An antibody Fv against a Tautonia helix-turn-helix domain

The starting design was an antibody Fv, a paired heavy-chain and light-chain variable domain, with no well-defined seat on its target, a helix-turn-helix domain protein from Tautonia. Structures were modelled, and whether a substitution strengthened, weakened or preserved binding was decided by computation, without measurement.

Target sequence: MNRDVDAYRRVDADCSMPGEAMGSTPIGRVTWRLADIAEALGVSRRALERERSAGRLPKPDLTIGRMPLWRPETIRGWIERGGRP

Starting design: VH: EVQLQESGPSLVKPSQTLSLTCSVTGDSSTPPQLSWIRKFPGNKLEYMGYIIEELGAFYHPSLKSRISITRDTSKNQYYLQLNSVTTEDTATYYCASLKKDVWGAGTTVTVSS VL: DIVLTQSPATLSVTPGDSVSLSCRASQSIDYDLHWYQQKSHESPRLLIKYASELLSGIPSRFSGSGSGTDFTLSINSVETEDFGMYFCQQDYLLLFTFGGGTKLEIK

The predicted pose of the binder on its target:
Amino acid sequence: MNRDVDAYRRVDADCSMPGEAMGSTPIGRVTWRLADIAEALGVSRRALERERSAGRLPKPDLTIGRMPLWRPETIRGWIERGGRP
Amino acid sequence: EVQLQESGPSLVKPSQTLSLTCSVTGDSSTPPQLSWIRKFPGNKLEYMGYIIEELGAFYHPSLKSRISITRDTSKNQYYLQLNSVTTEDTATYYCASLKKDVWGAGTTVTVSS
Amino acid sequence: DIVLTQSPATLSVTPGDSVSLSCRASQSIDYDLHWYQQKSHESPRLLIKYASELLSGIPSRFSGSGSGTDFTLSINSVETEDFGMYFCQQDYLLLFTFGGGTKLEIK
């Protein structure tokens, strides 16, 4: 399936990308759903859901409708802390 | 479709830096996650670390002070550097895309004075 | 760190025997346990993912079971091509690990 990281740069959850975006601005330009995080990390979605329920996953950076979304830099920080709160 | 191949020196002296290259061929897609794994004499495997596009590299804590994993997307290559090697770093080194179950053939590195 | 302990370290059998290899995790890893085979002079090969999902092309004599902390790889009627090393590997959390391996050898 061609939903790898390169395809993800177009961001299904954020289809309105104004002009050429080179970084993390504006907010919400490149964001991940929980399933996207699982795919990127190579871990099961179930494990991430369990971590989120236990309060060990960072809070979402934003919500579109009822869909929580995380920026890659938020996930990077979480990983650098060893996946601990 | 995706093929991985390790390359680099087969002999490195203690205290030097071990540098290996993983070349990606076949499929035009670059794997989203690339891992380095080594097999010691005695058949033990160690997961050294991995690099994820957009997130960077992540390392086993025991190696964190002396390991570096990087990539060059224009060349479809990934690199492993391991500083200050000792004879205990003698191993066969693999690059792998575990999500796709694709492994390189491995390259044996001996660390010897 | 999540430690995976494989037993036995070595299993000597005659072709046709049925065997079970154990992998035990130091804490629950749900189903996030995978089994690899490595024959002499070859790279590792994935046999089973998520404890029990047999990969396409792997003979049906291989099967996996377990969840949480206790996992088993079973080989019904071992064939000569099955001898080699078997490793379990977990990816439940961010720090992935391998077990110490079980060597399956001819008696």

Numbering runs sequentially along each chain, without an antibody scheme. Each round was compared with the parent, the best design up to that point.

Round 1 changed heavy-chain isoleucine 52 to tyrosine and leucine 55 to alanine, both in CDR-H2, and ranked worse. One aliphatic side chain became an aromatic ring and the other shrank to a methyl, but neither model was placed reliably enough to say which mattered.

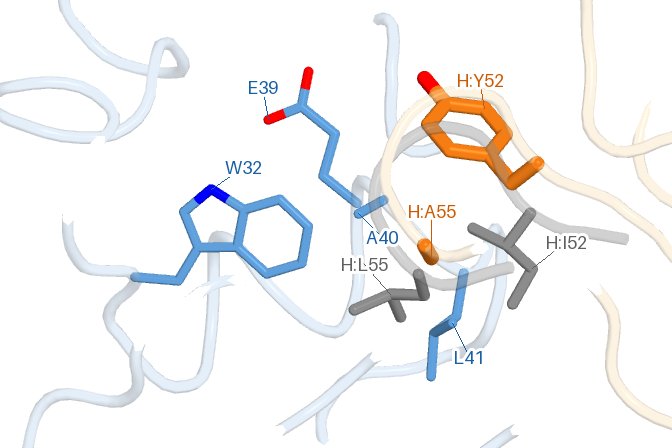
Heavy-chain Tyr52 and Ala55 with target Trp32, Glu39, Ala40 and Leu41, with old side chains gray, new ones orange and the target blue. Each close-up shows one of several predicted models, with close polar atoms joined by dashes; only those that persist from model to model count as bonds in the text.

In round 2, heavy-chain proline 32 to phenylalanine, in CDR-H1, and glutamate 54 to methionine, in CDR-H2, left the ranking about level. The added hydrophobic surface did not settle the Fv, and the parent stayed.

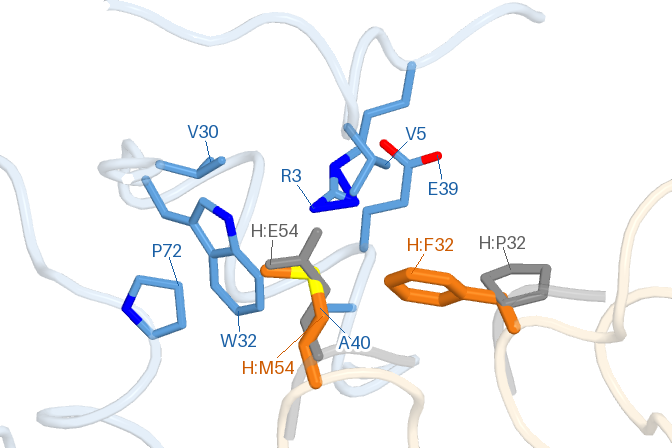
Heavy-chain proline 32 to phenylalanine and glutamate 54 to methionine, with target residues including Trp32, Glu39, Ala40 and Pro72.

Round 3, heavy-chain glutamate 53 to isoleucine, was also a tie. This CDR-H2 position lost its charge while the pose remained uncertain, and the substitution was not kept.

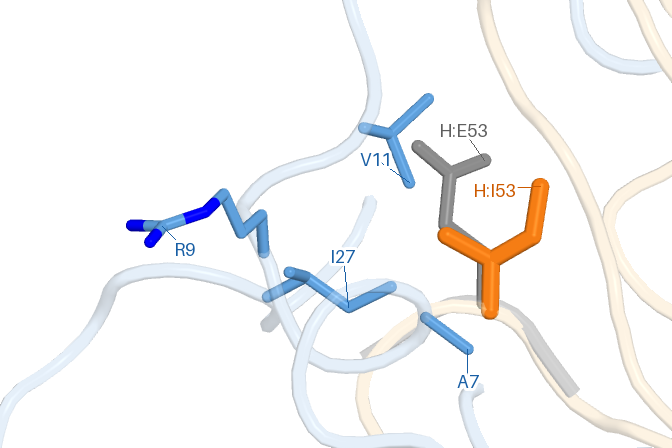
Heavy-chain glutamate 53 to isoleucine, with target Ala7, Arg9, Val11 and Ile27.

Light-chain tyrosine 31 to phenylalanine, in round 4, brought no predicted change. It removed only a hydroxyl from CDR-L1, and the Fv still lacked a definite position.

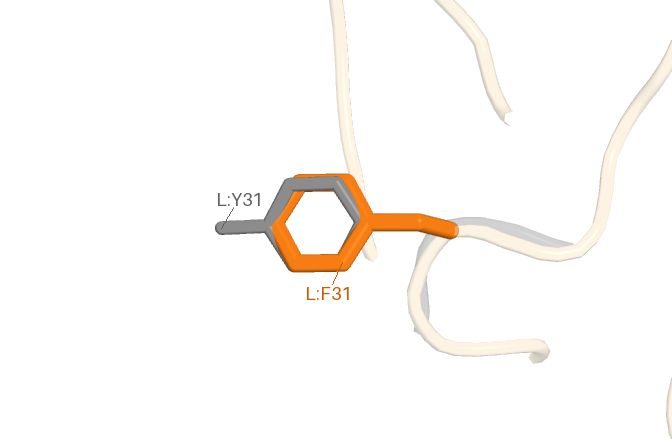
Light-chain tyrosine 31 to phenylalanine, with no target residue near enough to draw.

Round 5 took heavy-chain leucine 55 to tyrosine and was inferior by the score. There were no trustworthy contacts to explain this. Both designs that replaced Leu55 had now lost, hinting that a medium aliphatic side chain suited the position, although only this round tested it alone.

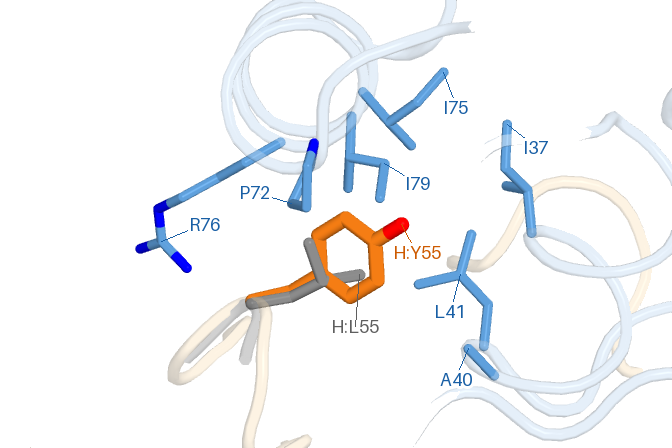
Heavy-chain leucine 55 to tyrosine, with target residues including Leu41, Pro72, Ile75 and Ile79.

Round 6, heavy-chain proline 32 to arginine, ranked better and became the parent. The Fv now had a credible pose, with Arg32 resting against target Ala40. Replacing proline may have freed the CDR-H1 backbone, but phenylalanine had brought no gain alongside heavy-chain Met54, so side-chain shape or flexibility may also have counted.

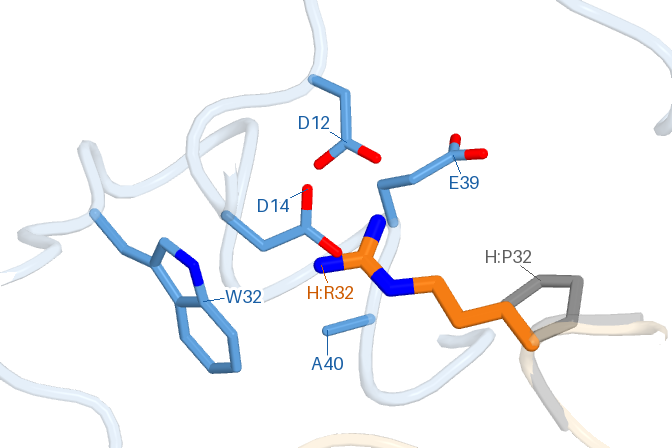
Heavy-chain proline 32 to arginine, with target Asp12, Asp14, Trp32, Glu39 and Ala40.

In round 7, heavy-chain glutamate 54 to glycine came out even with the parent. Glu54 had lain against target Trp32, whereas glycine only grazed target Pro72. As the Fv shifted, heavy-chain Leu55 reached target Ile75 and the backbone of heavy-chain Ala57 hydrogen-bonded to target Arg76, while light-chain Leu93 left target Glu51. These exchanges may have cancelled out, and Glu54 stayed.

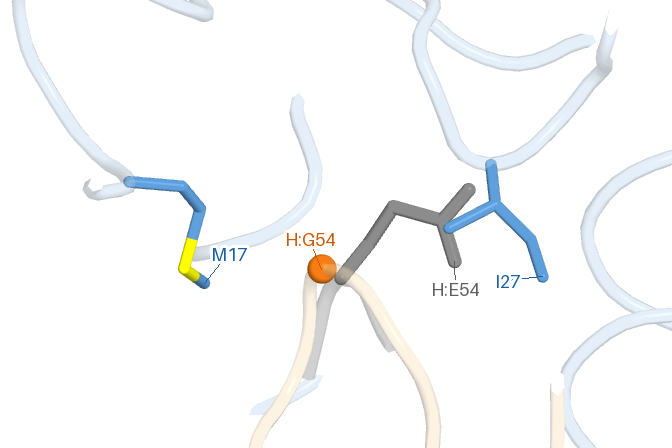
Heavy-chain glutamate 54 to glycine, with target Met17 and Ile27.

Round 8 changed heavy-chain glutamate 53 to lysine, with neither a predicted gain nor a loss. The pose moved, but neither side chain held a consistent contact with the target, which may be why reversing the charge mattered so little. The parent was retained.

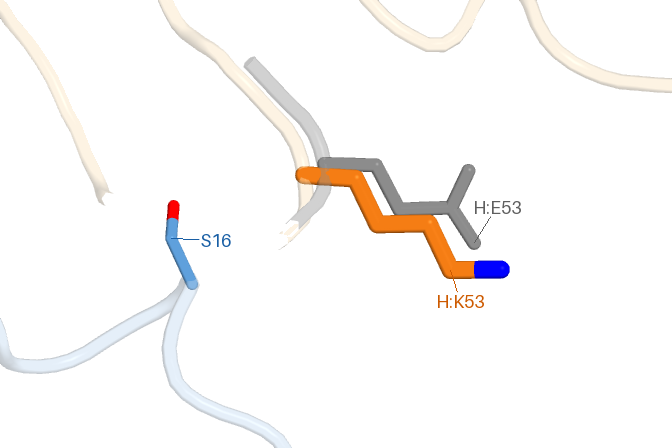
Heavy-chain glutamate 53 to lysine, with target Ser16.

Heavy-chain phenylalanine 58 to tyrosine, in round 9, was superior by the score and was carried forward. This CDR-H2 ring already lay on target Ile79, and as tyrosine it also reached Gly82 in the following loop. In the adjusted pose, heavy-chain Leu55 gave up a backbone hydrogen bond to target Arg76 and settled onto target Ile75 and Ile79, while heavy-chain framework Lys64 hydrogen-bonded to the backbone of target Glu80. The hydroxyl showed no hydrogen bond of its own, so the benefit probably came from a better fit along this helix.

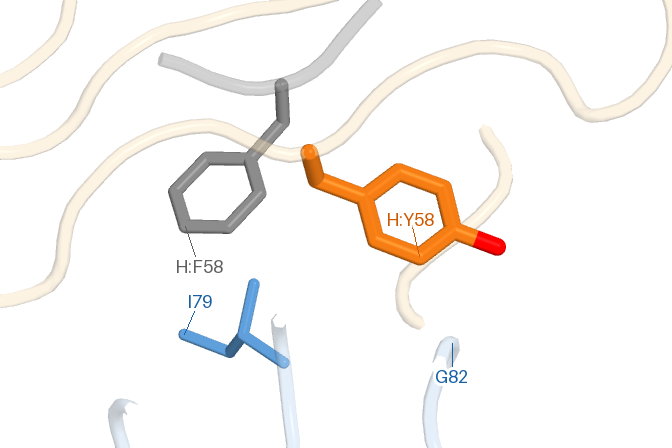
Heavy-chain phenylalanine 58 to tyrosine, with target Ile79 and Gly82.

Round 10 combined heavy-chain alanine 57 to aspartate with light-chain leucine 94 to isoleucine and produced a large predicted loss. The pose became unreliable again. Ala57 had just brushed target Ile79, and Leu94, in CDR-L3, had nestled against target Leu41, Trp78 and Ile79. A carboxylate beside this hydrophobic patch could be costly, as could a differently branched side chain within it, and the two effects could not be separated.

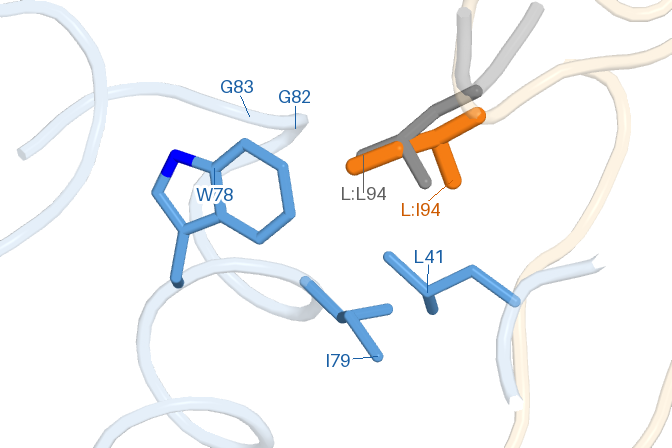
Light-chain leucine 94 to isoleucine, with target Leu41, Trp78, Ile79, Gly82 and Gly83.

Round 11 changed light-chain tyrosine 50 to threonine and tyrosine 92 to glutamate, and the pair ranked better, giving a new parent. Position 50, in CDR-L2, had no lasting target contact either way. In CDR-L3, Tyr92 had leaned on target Ala47 and hydrogen-bonded to target Arg50, while Glu92 formed a salt bridge with that arginine. Light-chain Asp32 lost its hydrogen bond to target Ser44. The charge pairing was a plausible source of the gain, though neither substitution was tested alone.

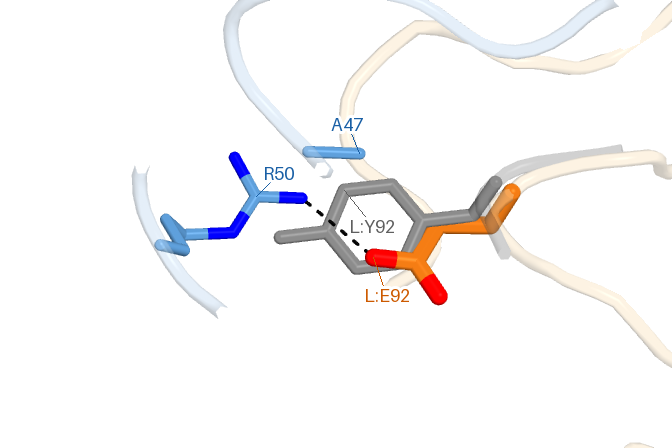
Light-chain tyrosine 92 to glutamate, with target Ala47 and Arg50.

In round 12, light-chain aspartate 91 to glycine ranked worse. Asp91 had only skimmed target Gly42 and Val43, yet the Fv moved without it. Light-chain Leu93 gained target Val43 and Leu48, and light-chain Leu94 gained target Gly83. Meanwhile heavy-chain Arg32 and Ile52 came off target Ala40, and heavy-chain Gln33 lost its hydrogen bond to the backbone of target Leu41. Glycine may have loosened CDR-L3 at the expense of the heavy-chain grip.

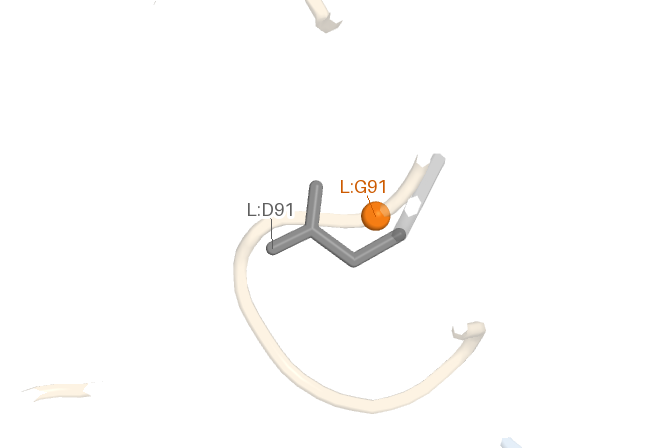
Light-chain aspartate 91 to glycine, with no target residue within drawing range.

Round 13, heavy-chain lysine 99 to asparagine, was far inferior by the score. Lys99, in CDR-H3, had made only glancing contact with target Glu39 and Gly42, but with asparagine the model no longer found a dependable pose. Such light contact hardly explained the size of the loss. A long, positive side chain near the acidic Glu39 may have helped orient the Fv.

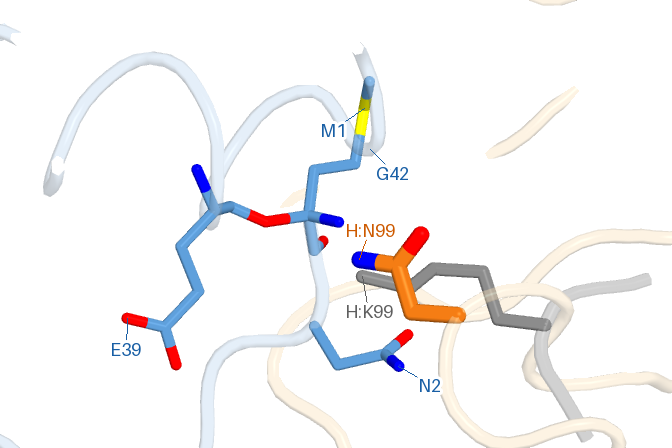
Heavy-chain lysine 99 to asparagine, with target Met1, Asn2, Glu39 and Gly42.

Heavy-chain arginine 32 to methionine, in round 14, ranked about the same and was not adopted. The pose shifted, and methionine did not keep the contact with target Ala40. Neither that contact nor the positive charge therefore seemed essential, and what the two residues shared was a long, flexible side chain in place of proline.

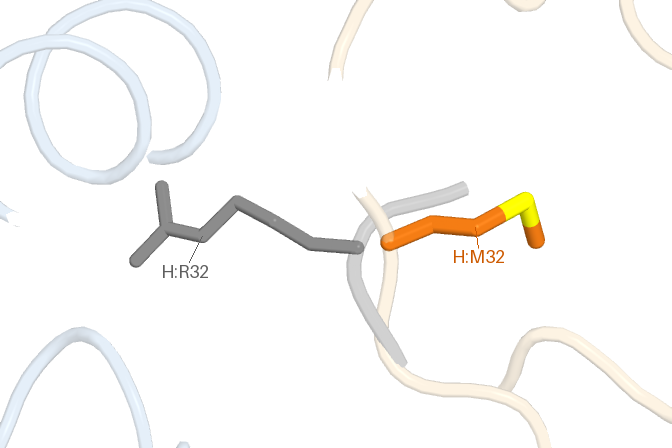
Heavy-chain arginine 32 to methionine, with no target residue close enough to show.

Round 15 paired heavy-chain glutamate 53 to lysine with light-chain aspartate 91 to serine, for a predicted gain, and both were kept. Glu53 had by then been hydrogen-bonding to target Asn2, while Lys53 had no steady partner. Ser91 skimmed target Gly42 and Val43 as aspartate had. The gains lay elsewhere: heavy-chain Lys99 formed a salt bridge with target Glu39, light-chain Asp30 lay against target Arg50, and light-chain Asp32 recovered target Ser44. Light-chain Leu93 and Leu94 lost target Glu51 and Ile79, respectively.

Lys53 alone had been neutral on an earlier parent, which pointed toward Ser91 without proving it. Serine may have removed an unhelpful charge while giving the loop support that glycine could not.

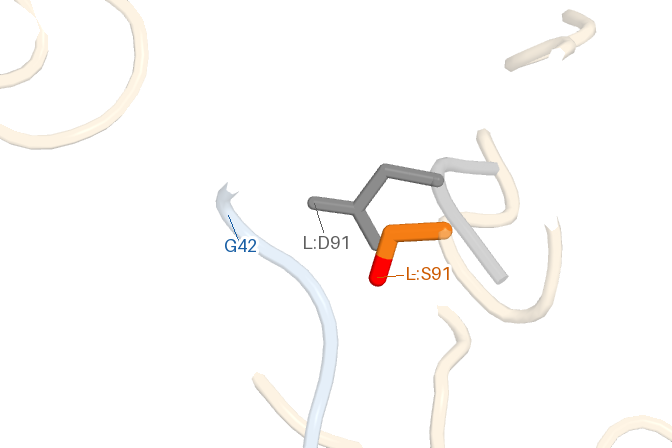
Light-chain aspartate 91 to serine, with target Gly42.

Round 16 changed heavy-chain isoleucine 52 to proline and light-chain phenylalanine 96 to serine, and ranked far worse. Ile52 had covered target Ala40 and Leu41, but proline reached only Leu41. Phe96, in CDR-L3, had rested on target Val43, and serine lost that contact. In the shifted pose, heavy-chain Tyr50 gained a hydrogen bond to the backbone of target Leu41, but the links from heavy-chain Glu54 and Lys99 and light-chain Asp32 to target Arg76, Glu39 and Ser44 disappeared. Reduced hydrophobic cover was a likely cause, though either substitution could have been responsible.

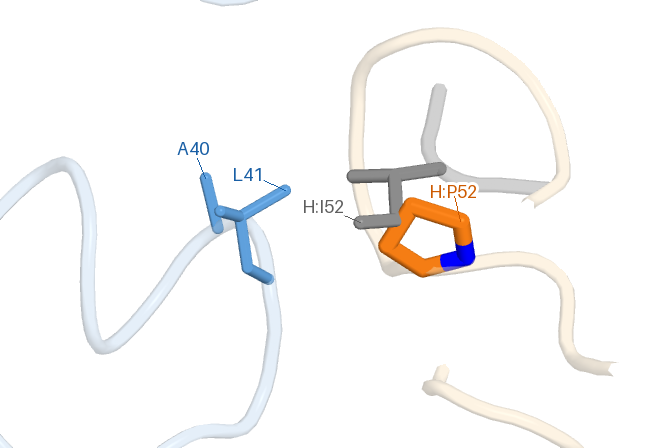
Heavy-chain isoleucine 52 to proline, with target Ala40 and Leu41.

The best design overall came from round 15. It carried heavy-chain Arg32, Lys53 and Tyr58 and light-chain Thr50, Ser91 and Glu92, and ranked far better than the start, with a moderately confident predicted interface.

Final design: VH: EVQLQESGPSLVKPSQTLSLTCSVTGDSSTPRQLSWIRKFPGNKLEYMGYIIKELGAYYHPSLKSRISITRDTSKNQYYLQLNSVTTEDTATYYCASLKKDVWGAGTTVTVSS VL: DIVLTQSPATLSVTPGDSVSLSCRASQSIDYDLHWYQQKSHESPRLLIKTASELLSGIPSRFSGSGSGTDFTLSINSVETEDFGMYFCQQSELLLFTFGGGTKLEIK

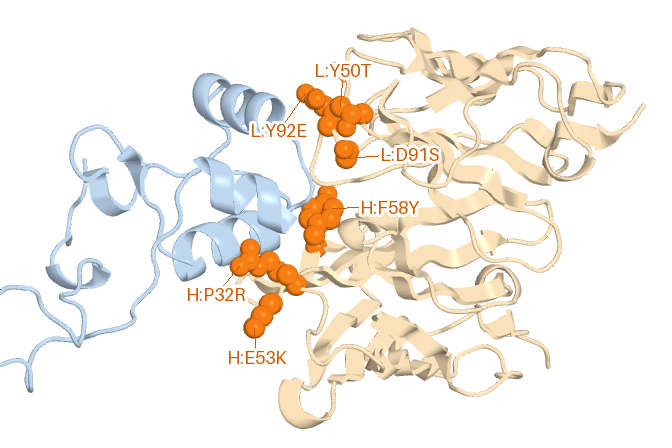
The whole final complex, with the target pale blue, the binder pale orange and side chains that differ from the start as orange spheres.

On this target, the predictions favor a hydrophobic center with matched charges around it. At the center, aliphatic heavy-chain Ile52 covered target Ala40 and Leu41, and heavy-chain Leu55 covered target Trp32, Pro72, Ile75 and Ile79. Light-chain Leu94 met target Leu41 and Trp78. Aromatic rings completed the patch, with light-chain Phe96 on target Val43 and heavy-chain Tyr58, preferred over phenylalanine, on target Ile79 and Gly82.

Around it, the models favor lysine at heavy-chain 99 for target Glu39, and acidic side chains facing the target's arginines: light-chain Asp30 for Arg46 and Arg50, and light-chain Glu92 for Arg50. Hydrogen bonds ran from heavy-chain Gln33 and Lys64 to the target backbone at Leu41 and Glu80, from the heavy-chain Glu54 backbone to target Arg76, and from light-chain Asp32 to target Ser44. A long, flexible residue suited heavy-chain 32, and serine appeared to suit light-chain 91.

The predictions argue against asparagine at heavy-chain 99, tyrosine at heavy-chain 55 and glycine at light-chain 91. On the weaker evidence of paired substitutions, they also discourage shrinking or reshaping the central hydrophobic side chains, or placing an acid beside target Ile79.